Q: The target is a DUF59 domain-containing protein from a Candidatus Woesearchaeota archaeon, possibly a single domain of it, and the binder is an antibody Fv.

Target sequence: MISKKELIEIFEDVIDPEINIDIWTMGLIYDYKIEKDRVWIKMTFTTPTCPFGPELIEEIKSKVLNKGLEFCDIDITFEPPWKPSEDLKEMLGIVD

Starting Fv: VH: EVQLQQSGTVLARPGASVKMSCEASGYQSTYQWMHWVKQRPGQGLEWIGAITMKYGATSYIQKFKGKAKLTAVTSTTSVYMELSSLTNEDSAVYYCTLFLFKKQKAYWGQGTLVTVSA VL: EIVLTQSPVTLSVTPGDSVSLSCRASRDVYIYLHWFQQTSHESPRLLIKYMNELSSGIPSRFSGSGSGTDFTLSINSVETEDFGMYFCQQIINLPYTFGGGTKLEIK

Folding the sequences together gives this model.
């Protein structure tokens, strides 16, 4: 069984290739559930047209399964649409 | 340029097992998944499963769980697929394929023909 | 598992005709749909990536369109080398399932 801390560390190790910030800090993970031999993840991409989205999914599944879990189920949603947090805007130098 | 080289034609009897290979050249080992696809004569493409060369983690479609077994040698870019308990329904061409997201290009092996007959 | 349904199963045309091939997904796959061509006993080749982007080296008579669950491959003025099988594939999530294929054949 993977711990909450171990799962978050995986998310922090997965970098969005366009923004160059980890998907946890970016807020791409909307929800997750940890069970004995599986993890369920609800997540999004920065836009519905992001060509690198499936690559992120492949990386997450690879890292989670490498922890010895049997299943890693990922559910992709754009509801709600992703928006950067105020902290993320400061990190990126974005001024609204 | 990336190339996927597959092992040669296999003739097998019902009930036997076969192991085939796919070697990627021109590409560094990563956490990306190498995918395997079945095509029976005159029929469509069926996704079987995939494996990461870096970790050896596997994913299979339900139909092929227990039929196909994917393995990788972590120090190389070679992956293997073993088919067990062969029947006539396993007679097909088997492809390995890779889509490189950064290049946005698909690469396919030449296929391995498996013929199962008495 | 995401099911992709292609129609028609077979399409018989004369060179010079323009055609549209359909692929329908059992759930939203957004833009993450590829189209492949297989014109002989050789490996499939990528025609259209990400719903509507032409793959490198593919003639401009091919185009893709659609949305979330309904996708179309169009061939403007079919040429003799275009006859063969066409498959859609979703790549939003593993397993990366294929449609059943459409056979484009000469009338």
């Amino acid at each position: 069984m993977i711990s909450k801390k171990e799962l978050i560390e995986i998310f922090e190790d997965v970098i969005d290739p366009e923004i160059n910030i980890d998907i946890w800090t970016m807020g791409l993970i909307y929800d997750y559930k940890i069970e004995k031999d599986r993890v369920w993840i609800k997540m999004t991409f920065t836009t519905p047209t992001c060509p690198f989205g499936p690559e992120l999914i492949e990386e997450i599944k690879s890292k989670v399964l490498n922890k010895g879990l049997e299943f890693c189920d990922i559910d992709i949603t754009f509801e709600p649409p992703w928006k950067p947090s105020e902290d993320l805007k400061e990190m990126l130098g974005i001024v609204d | 340029e990336v190339q996927l080289q597959q092992s040669g034609t296999v003739l097998a009897r019902p009930g036997a097992s076969v192991k085939m290979s796919c070697e990627a050249s021109g590409y560094q080992s990563t956490y990306q998944w190498m995918h395997w696809v079945k095509q029976r004569p005159g029929q469509g493409l069926e996704w079987i499963g995939a494996i990461t060369m870096k970790y050896g983690a596997t994913s299979y479609i339900q139909k092929f769980k227990g039929k196909a077994k994917l393995t990788a040698v972590t120090s190389t870019t070679s992956v293997y697929m073993e088919l067990s308990s062969l029947t006539n329904e396993d007679s097909a061409v088997y492809y390995c394929t890779l889509f490189l997201f950064k290049k946005q290009k698909a690469y396919w092996g030449q296929g391995t023909l498996v013929t199962v007959s008495a | 598992e995401i099911v992709l349904t292609q129609s028609p199963v077979t399409l018989s045309v004369t060179p010079g005709d323009s055609v549209s091939l359909s692929c329908r997904a059992s759930r939203d796959v957004y833009i993450y749909l590829h189209w492949f061509q297989q014109t002989s006993h050789e490996s499939p080749r990528l025609l259209i990536k990400y719903m509507n982007e032409l793959s490198s080296g593919i003639p401009s008579r091919f185009s893709g369109s659609g949305s979330g669950t309904d996708f179309t491959l169009s061939i403007n003025s079919v040429e003799t080398e275009d006859f063969g099988m066409y498959f859609c594939q979703q790549i939003i999530n593993l397993p990366y399932t294929f449609g059943g294929g459409t056979k484009l054949e000469i009338k």

Where is the binding site?

A: It covers a helical stretch from Phe52 to Asn66, the preceding loop with Phe45, Cys50 and Pro51, and a strand carrying Ile74 and Ile76, with Phe78 just beyond. Antibody residues are labelled heavy or light and numbered sequentially along each chain; unlabelled residues are the target's. All structures and outcomes here are computed predictions, not measurements. Each round is compared with the incumbent, the best design so far.

Q: What does heavy Tyr55Asp + heavy Gln104Met + light Ile92Leu do?

A: It comes out behind in the prediction. Heavy Asp55 hydrogen-bonds to Ser62 and Asn66, where the tyrosine lay against both. Light Leu92 keeps Ile76 but loses Phe45, and heavy 104 only grazes Pro51 either way. Light Arg27 gains a bond to the Ile76 backbone. Lost packing may outweigh the new bonds, and the starting design stays.

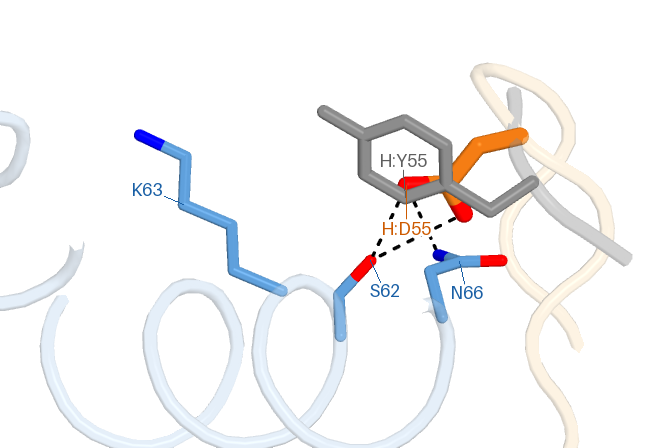
Heavy Tyr55Asp near Ser62 and Asn66, with the old side chain gray, the new one orange and target residues blue. Dashes in these pictures mark polar contacts in a single prediction; some don't hold up in repeat predictions, and the text doesn't count them.

Q: And heavy Thr52Ile + heavy Ala57Val + light Tyr30Phe?

A: This is predicted to impair binding greatly, and the Fv cannot be placed reliably. In the incumbent, heavy Thr52 and Ala57 skim Ser62, while light Tyr30 rests on Phe78. Extra bulk beside the helix could be responsible, but there are no new contacts to check.

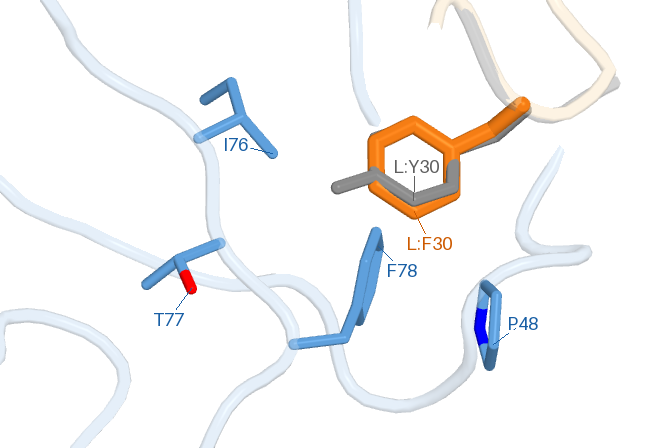
Light Tyr30Phe, overlaid on the earlier pose, near Ile76 and Phe78.

Q: What about heavy Tyr31Leu + light Tyr32Trp + light Asn93Ile?

A: These are expected to hurt badly. Heavy Leu31 loses the tyrosine's contact with Glu59. Light Ile93 still touches Ile74, but its hydrocarbon side chain cannot replace asparagine's hydrogen bonds to that backbone and to Lys61. Light Trp32 keeps the tyrosine's contacts with Phe45, Cys50 and Pro54 and adds Phe78, and light Arg27 bonds to the Ile76 backbone, so the visible losses lie at the other two edits.

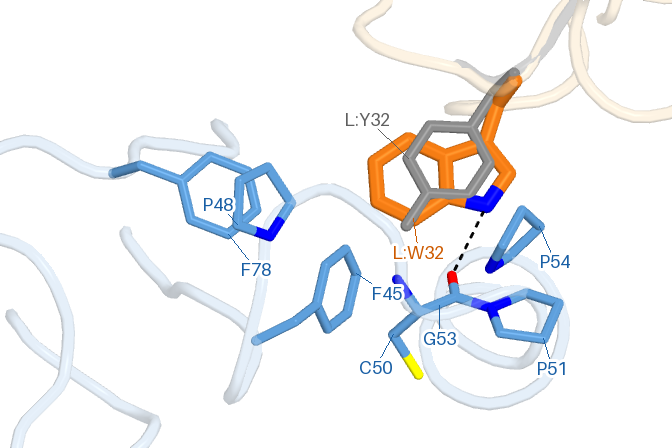
Light Tyr32Trp among Phe45, Cys50, Pro54 and Phe78.

Q: How does heavy Ala57Thr + light Tyr30Phe + light Ile92Leu fare?

A: It comes out ahead in the prediction and becomes the incumbent. Heavy Thr57 settles against Leu65, which alanine only brushed. Light Phe30 covers Ile76 as well as Phe78, while light Leu92 keeps Ile76 and loses Phe45. Fuller coverage of nonpolar side chains plausibly explains the gain. Both light edits also appear in losing rounds, so their companions matter.

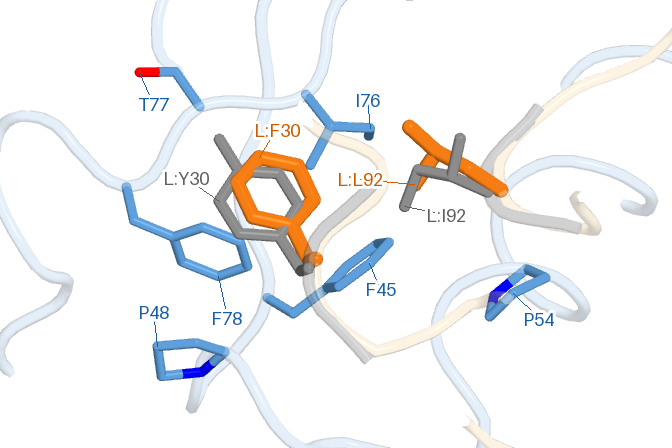
Light Ile92Leu and light Tyr30Phe near Phe45, Ile76 and Phe78.

Q: What happens with light Tyr32Arg + light Asn93Gln + light Tyr96Ile?

A: The variant falls far behind in the prediction, with no dependable placement. The replaced residues all make hydrogen bonds: light Tyr32 to the Cys50 backbone, light Asn93 to Lys61 and the Ile74 backbone, and light Tyr96 to Glu58. Disturbing them together may be too much.

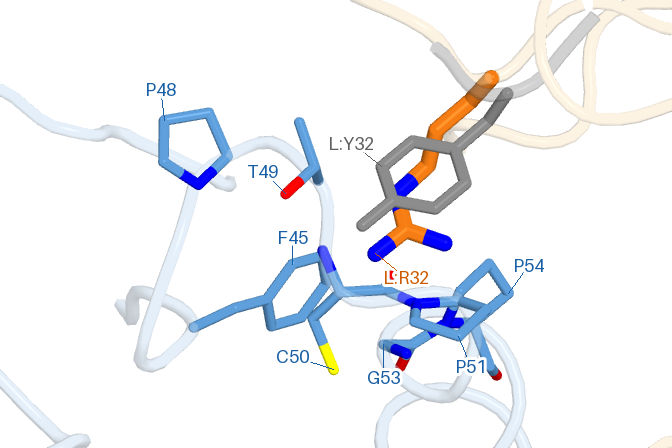
Light Tyr32Arg, overlaid on the earlier pose, near Phe45, Cys50 and Pro54.

Q: And heavy Tyr55Ile + light Tyr32Thr + light Tyr96Leu?

A: Binding is predicted to be severely impaired, and the complex is uncertain. These tyrosines meet Asn66, the Phe45 and Pro54 patch, and Glu58, respectively. Smaller side chains probably leave gaps, and leucine cannot hydrogen-bond to the carboxylate of Glu58.

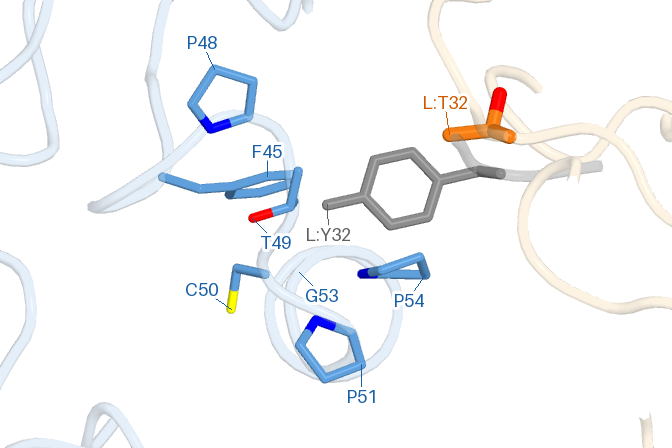
Light Tyr32Thr, overlaid on the earlier pose, beside Phe45, Cys50 and Pro54.

Q: What comes of heavy Thr52Asn + light Tyr32Val + light Leu92Phe?

A: They are expected to hurt greatly, and no trustworthy arrangement emerges. Heavy Thr52 has little contact to lose, and phenylalanine might crowd the spot where light Leu92 meets Ile76. Valine lacks the ring and hydroxyl of light Tyr32. Every replacement of that tyrosine accompanies a large setback, which suggests it matters, though it never changes alone.

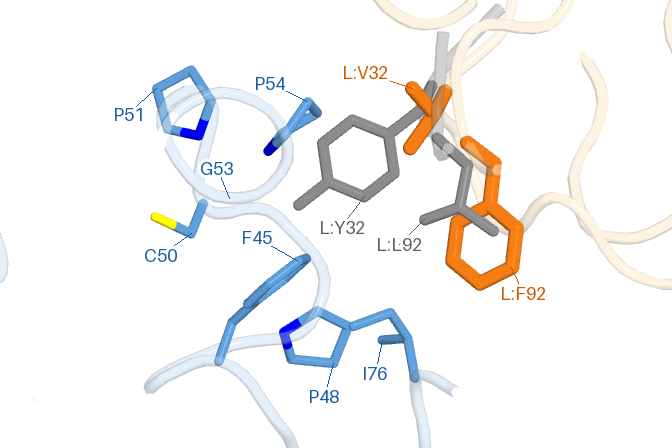
Light Tyr32Val and light Leu92Phe, overlaid on the earlier pose, near Phe45, Pro54 and Ile76.

Q: How about heavy Thr57Lys + light Tyr50Phe + light Leu94Arg?

A: This lands far behind in the prediction, without a credible binding position. Light Phe50 lacks the hydroxyl for tyrosine's bond to the Pro51 backbone. The other edits put positive charges where heavy Thr57 meets Leu65 and light Leu94 grazes Lys61, and either could be unwelcome.

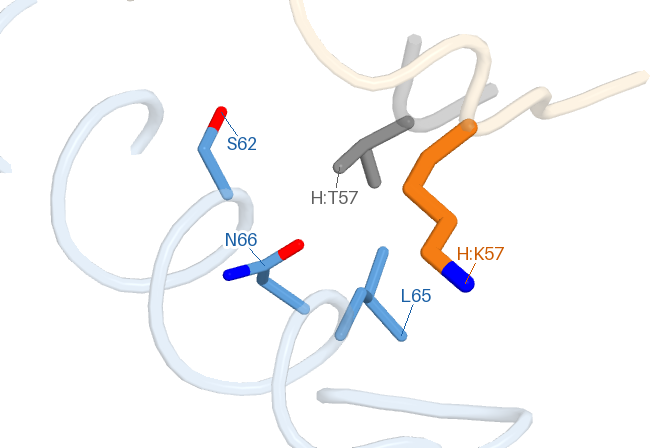
Heavy Thr57Lys near Ser62, Leu65 and Asn66.

Q: What does heavy Tyr31Asp + light Leu92Ile + light Tyr96Phe give?

A: It is predicted to impair binding sharply. Light Ile92 adds Phe45 and Ile57 to its Ile76 contact, but heavy Asp31 loses the tyrosine's hold on Glu59 and Lys63. Light Phe96 still lies against Glu58 but cannot hydrogen-bond to it. Those losses seem to outweigh the extra packing.

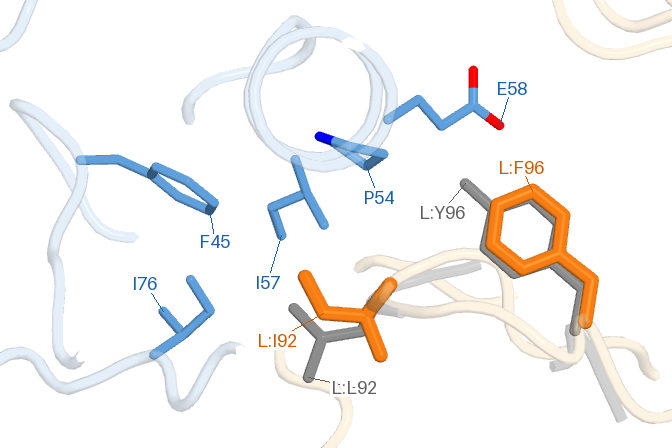
Light Leu92Ile and light Tyr96Phe near Phe45, Ile57, Glu58 and Ile76.

Q: And heavy Gln32Lys + light Leu54Ser + light Leu94Met?

A: These are expected to help, and the incumbent takes all three. Heavy Lys32 forms a salt bridge with Glu55, which glutamine only skimmed. Light Met94 bonds to Lys61 through its own backbone, where leucine made glancing contact. Light 54 has no lasting target contact before or after. Pairing a charge with the acidic helix is a likely contributor.

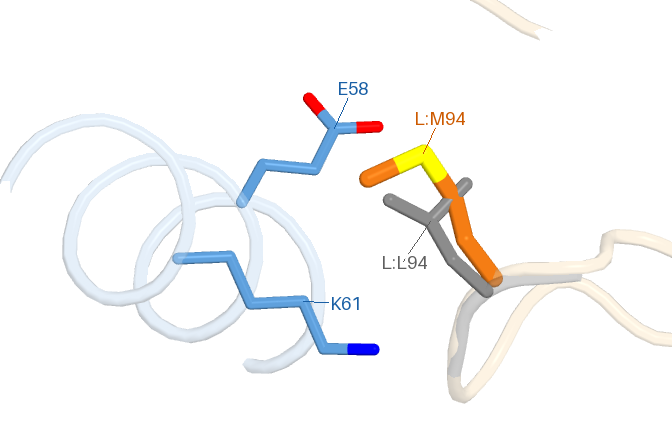
Light Leu94Met near Glu58 and Lys61.

Q: What is the outcome of heavy Tyr55Val + heavy Gln104Met + light Leu92Glu?

A: It comes out far behind in the prediction. Heavy Val55 no longer reaches Asn66. Light Glu92 keeps Ile76 but loses Phe45, which leucine touches in this incumbent, and a charge probably suits that nonpolar patch poorly. Heavy Trp33 and light Met94 both lose their contacts with Lys61, and light Tyr32 no longer rests on Cys50. New packing, heavy Met104 against Pro51 and light Met94 against Glu58, does not compensate.

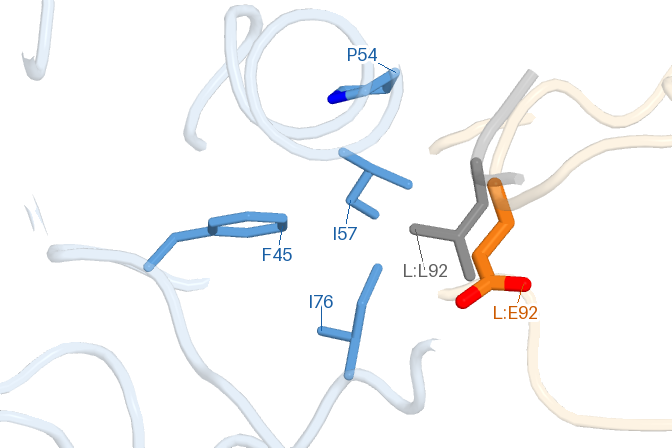
Light Leu92Glu near Phe45, Ile57 and Ile76.

Q: What about heavy Lys32Ile + heavy Tyr55Asp + light Leu92Asp?

A: A large impairment of binding is predicted, with the Fv's position unresolved. Heavy Ile32 cannot keep the salt bridge to Glu55, heavy Asp55 removes the ring beside Asn66, and light Asp92 brings an acid toward Phe45 and Ile76. Their separate effects are unknown.

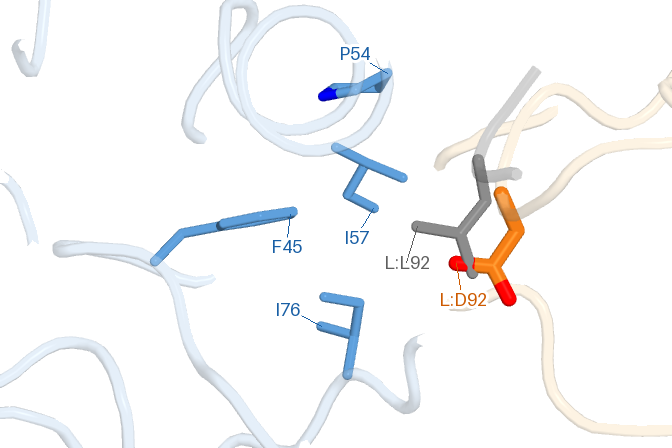
Light Leu92Asp, overlaid on the earlier pose, near Phe45, Ile57 and Ile76.

Q: How does heavy Thr52Val + heavy Tyr55Asp + light Tyr96Arg do?

A: It is predicted to improve binding, and all three edits carry forward. Light Arg96 turns the tyrosine's hydrogen bond with Glu58 into a salt bridge, and heavy His35 now bonds to Glu58 too. Heavy Asp55 trades packing against Asn66 for a hydrogen bond, joined by one from heavy Thr57. Heavy Phe101 gains Phe52 and leaves Glu58, while heavy Val52, like threonine, only brushes Ser62. Better polar pairing along the helix plausibly drives the gain, and heavy Asp55 is evidently acceptable in this company.

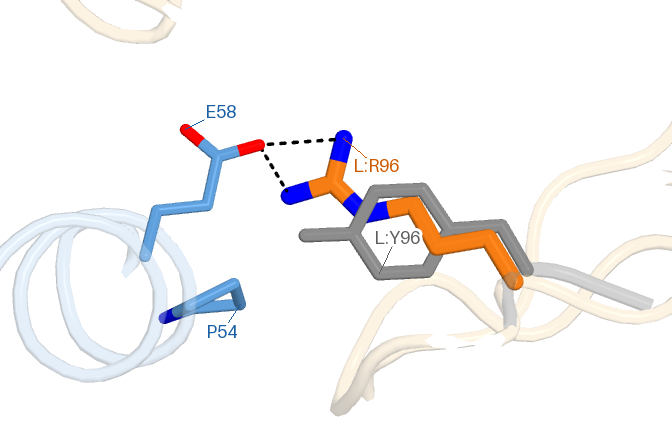
Light Tyr96Arg near Pro54 and Glu58.

Q: And heavy Trp33Pro + heavy Thr57Ile + light Ile91Trp?

A: They are expected to hurt heavily. Heavy Trp33 spans Glu58, Lys61 and Ser62 and bonds to the Glu58 backbone; proline hardly reaches Glu58. Heavy Ile57 touches Ser62 but gives up Leu65 and the bond to Asn66, and light Trp91 stays marginal near Pro54. The heavy His35 bond to Glu58, the light Arg27 salt bridge with Asp75 and light Leu92's contact with Phe45 also vanish, despite small gains at Ser62 and Glu58. Proline may distort its loop and spread the damage.

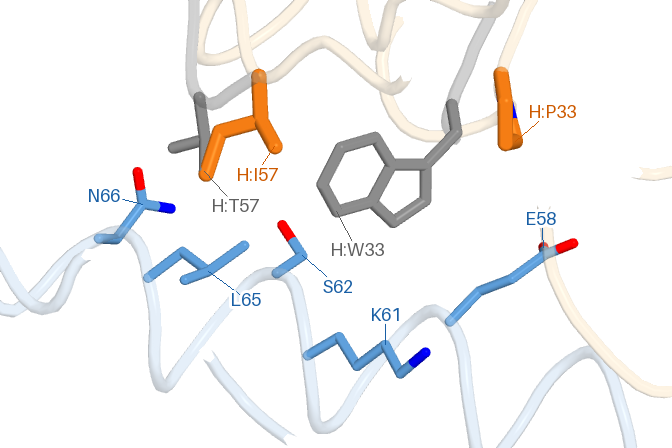
Heavy Trp33Pro and heavy Thr57Ile near Glu58, Lys61, Ser62, Leu65 and Asn66.

Q: What does heavy Trp33Asn + light Phe30Leu + light Asn93Asp do?

A: It comes out about level in the prediction, so the incumbent stays. Heavy Asn33 retains only packing against Glu58. Light Leu30 keeps Phe78 and swaps Ile76 for Phe45, and light Asp93 replaces asparagine's hydrogen bonds with a salt bridge to Lys61. Heavy Thr57 and light Met94 gain helix contacts, while light Arg96 loses its packing on Glu58 but keeps the salt bridge. Gains and losses may cancel, and the tryptophan appears replaceable here.

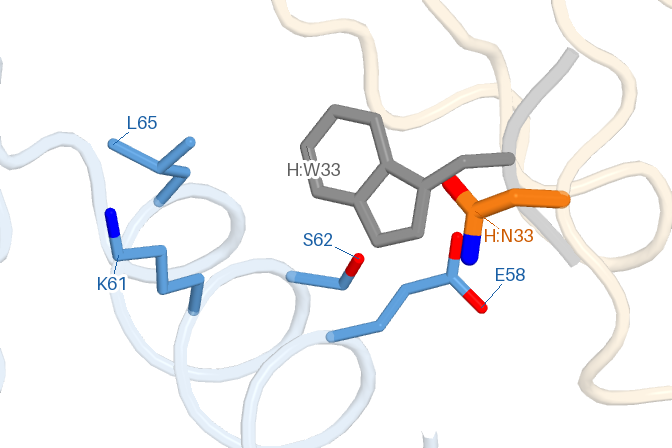
Heavy Trp33Asn near Glu58, Lys61 and Ser62.

Q: How about heavy Asp55Glu + heavy Phe101Leu + light Tyr50Gly?

A: This is expected to hurt. Heavy Glu55 touches Asn66 without aspartate's hydrogen bond. Heavy Leu101 keeps Phe52 and Glu55 but loses Pro54, and light Gly50 gives up both the packing and the backbone bond at Pro51. Each edit removes something, so the cost may be shared.

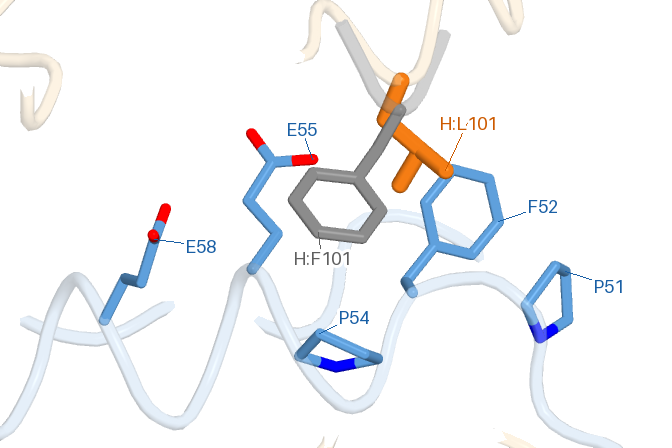
Heavy Phe101Leu near Phe52, Pro54 and Glu55.

Q: And heavy Phe101Lys + light Leu92Lys + light Arg96Lys?

A: The variant trails far behind in the prediction and cannot be positioned with confidence. Charges replace heavy Phe101, which covers Phe52 and Pro54, and light Leu92, now against Phe45 and Ile57; burying them is probably costly. Light Lys96 keeps a positive charge for Glu58, though with less reach than arginine.

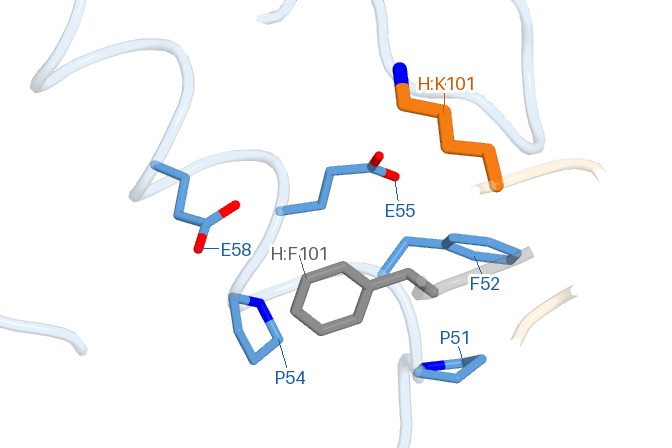
Heavy Phe101Lys, overlaid on the earlier pose, near Phe52, Pro54 and Glu55.

Q: Which design is best overall?

A: The incumbent from round 13, which comes out far ahead of the start in the prediction, with a confidently modelled interface. It carries heavy Gln32Lys + Thr52Val + Tyr55Asp + Ala57Thr and light Tyr30Phe + Leu54Ser + Ile92Leu + Leu94Met + Tyr96Arg.

Its sequence: VH: EVQLQQSGTVLARPGASVKMSCEASGYQSTYKWMHWVKQRPGQGLEWIGAIVMKDGTTSYIQKFKGKAKLTAVTSTTSVYMELSSLTNEDSAVYYCTLFLFKKQKAYWGQGTLVTVSA VL: EIVLTQSPVTLSVTPGDSVSLSCRASRDVFIYLHWFQQTSHESPRLLIKYMNESSSGIPSRFSGSGSGTDFTLSINSVETEDFGMYFCQQILNMPRTFGGGTKLEIK

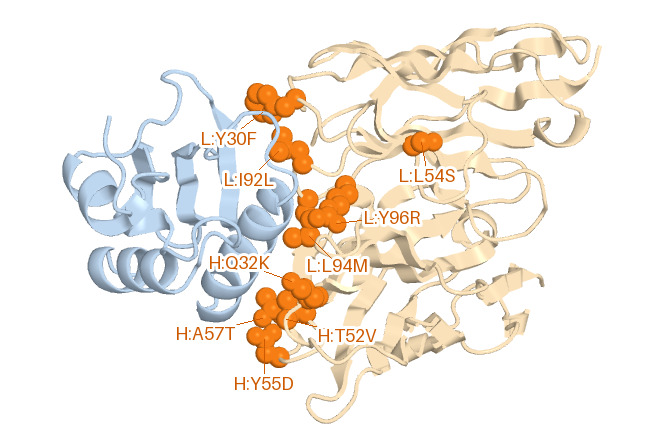
The final complex, with the target pale blue, the binder pale orange and side chains that differ from the start as orange spheres.

Q: What does this target want from a binder?

A: The predictions favor positive partners for the helix's acids: heavy Lys32 for Glu55 and light Arg96 for Glu58. They favor short polar side chains at heavy 55 and 57 for Asn66, and asparagine or possibly aspartate at light 93 for Lys61. Nonpolar side chains at light 30, light 92 and heavy 101 suit the surface from Phe52 and Pro54 across Phe45 to Phe78, while light Tyr32 and Tyr50 supply both rings and backbone hydrogen bonds at Cys50 and Pro51.

Since edits always come in groups, these preferences are inferences. The predictions disfavor charges at light 92 or heavy 101, proline at heavy 33, replacing either of those tyrosines, and leaving Glu58 without a polar partner at light 96.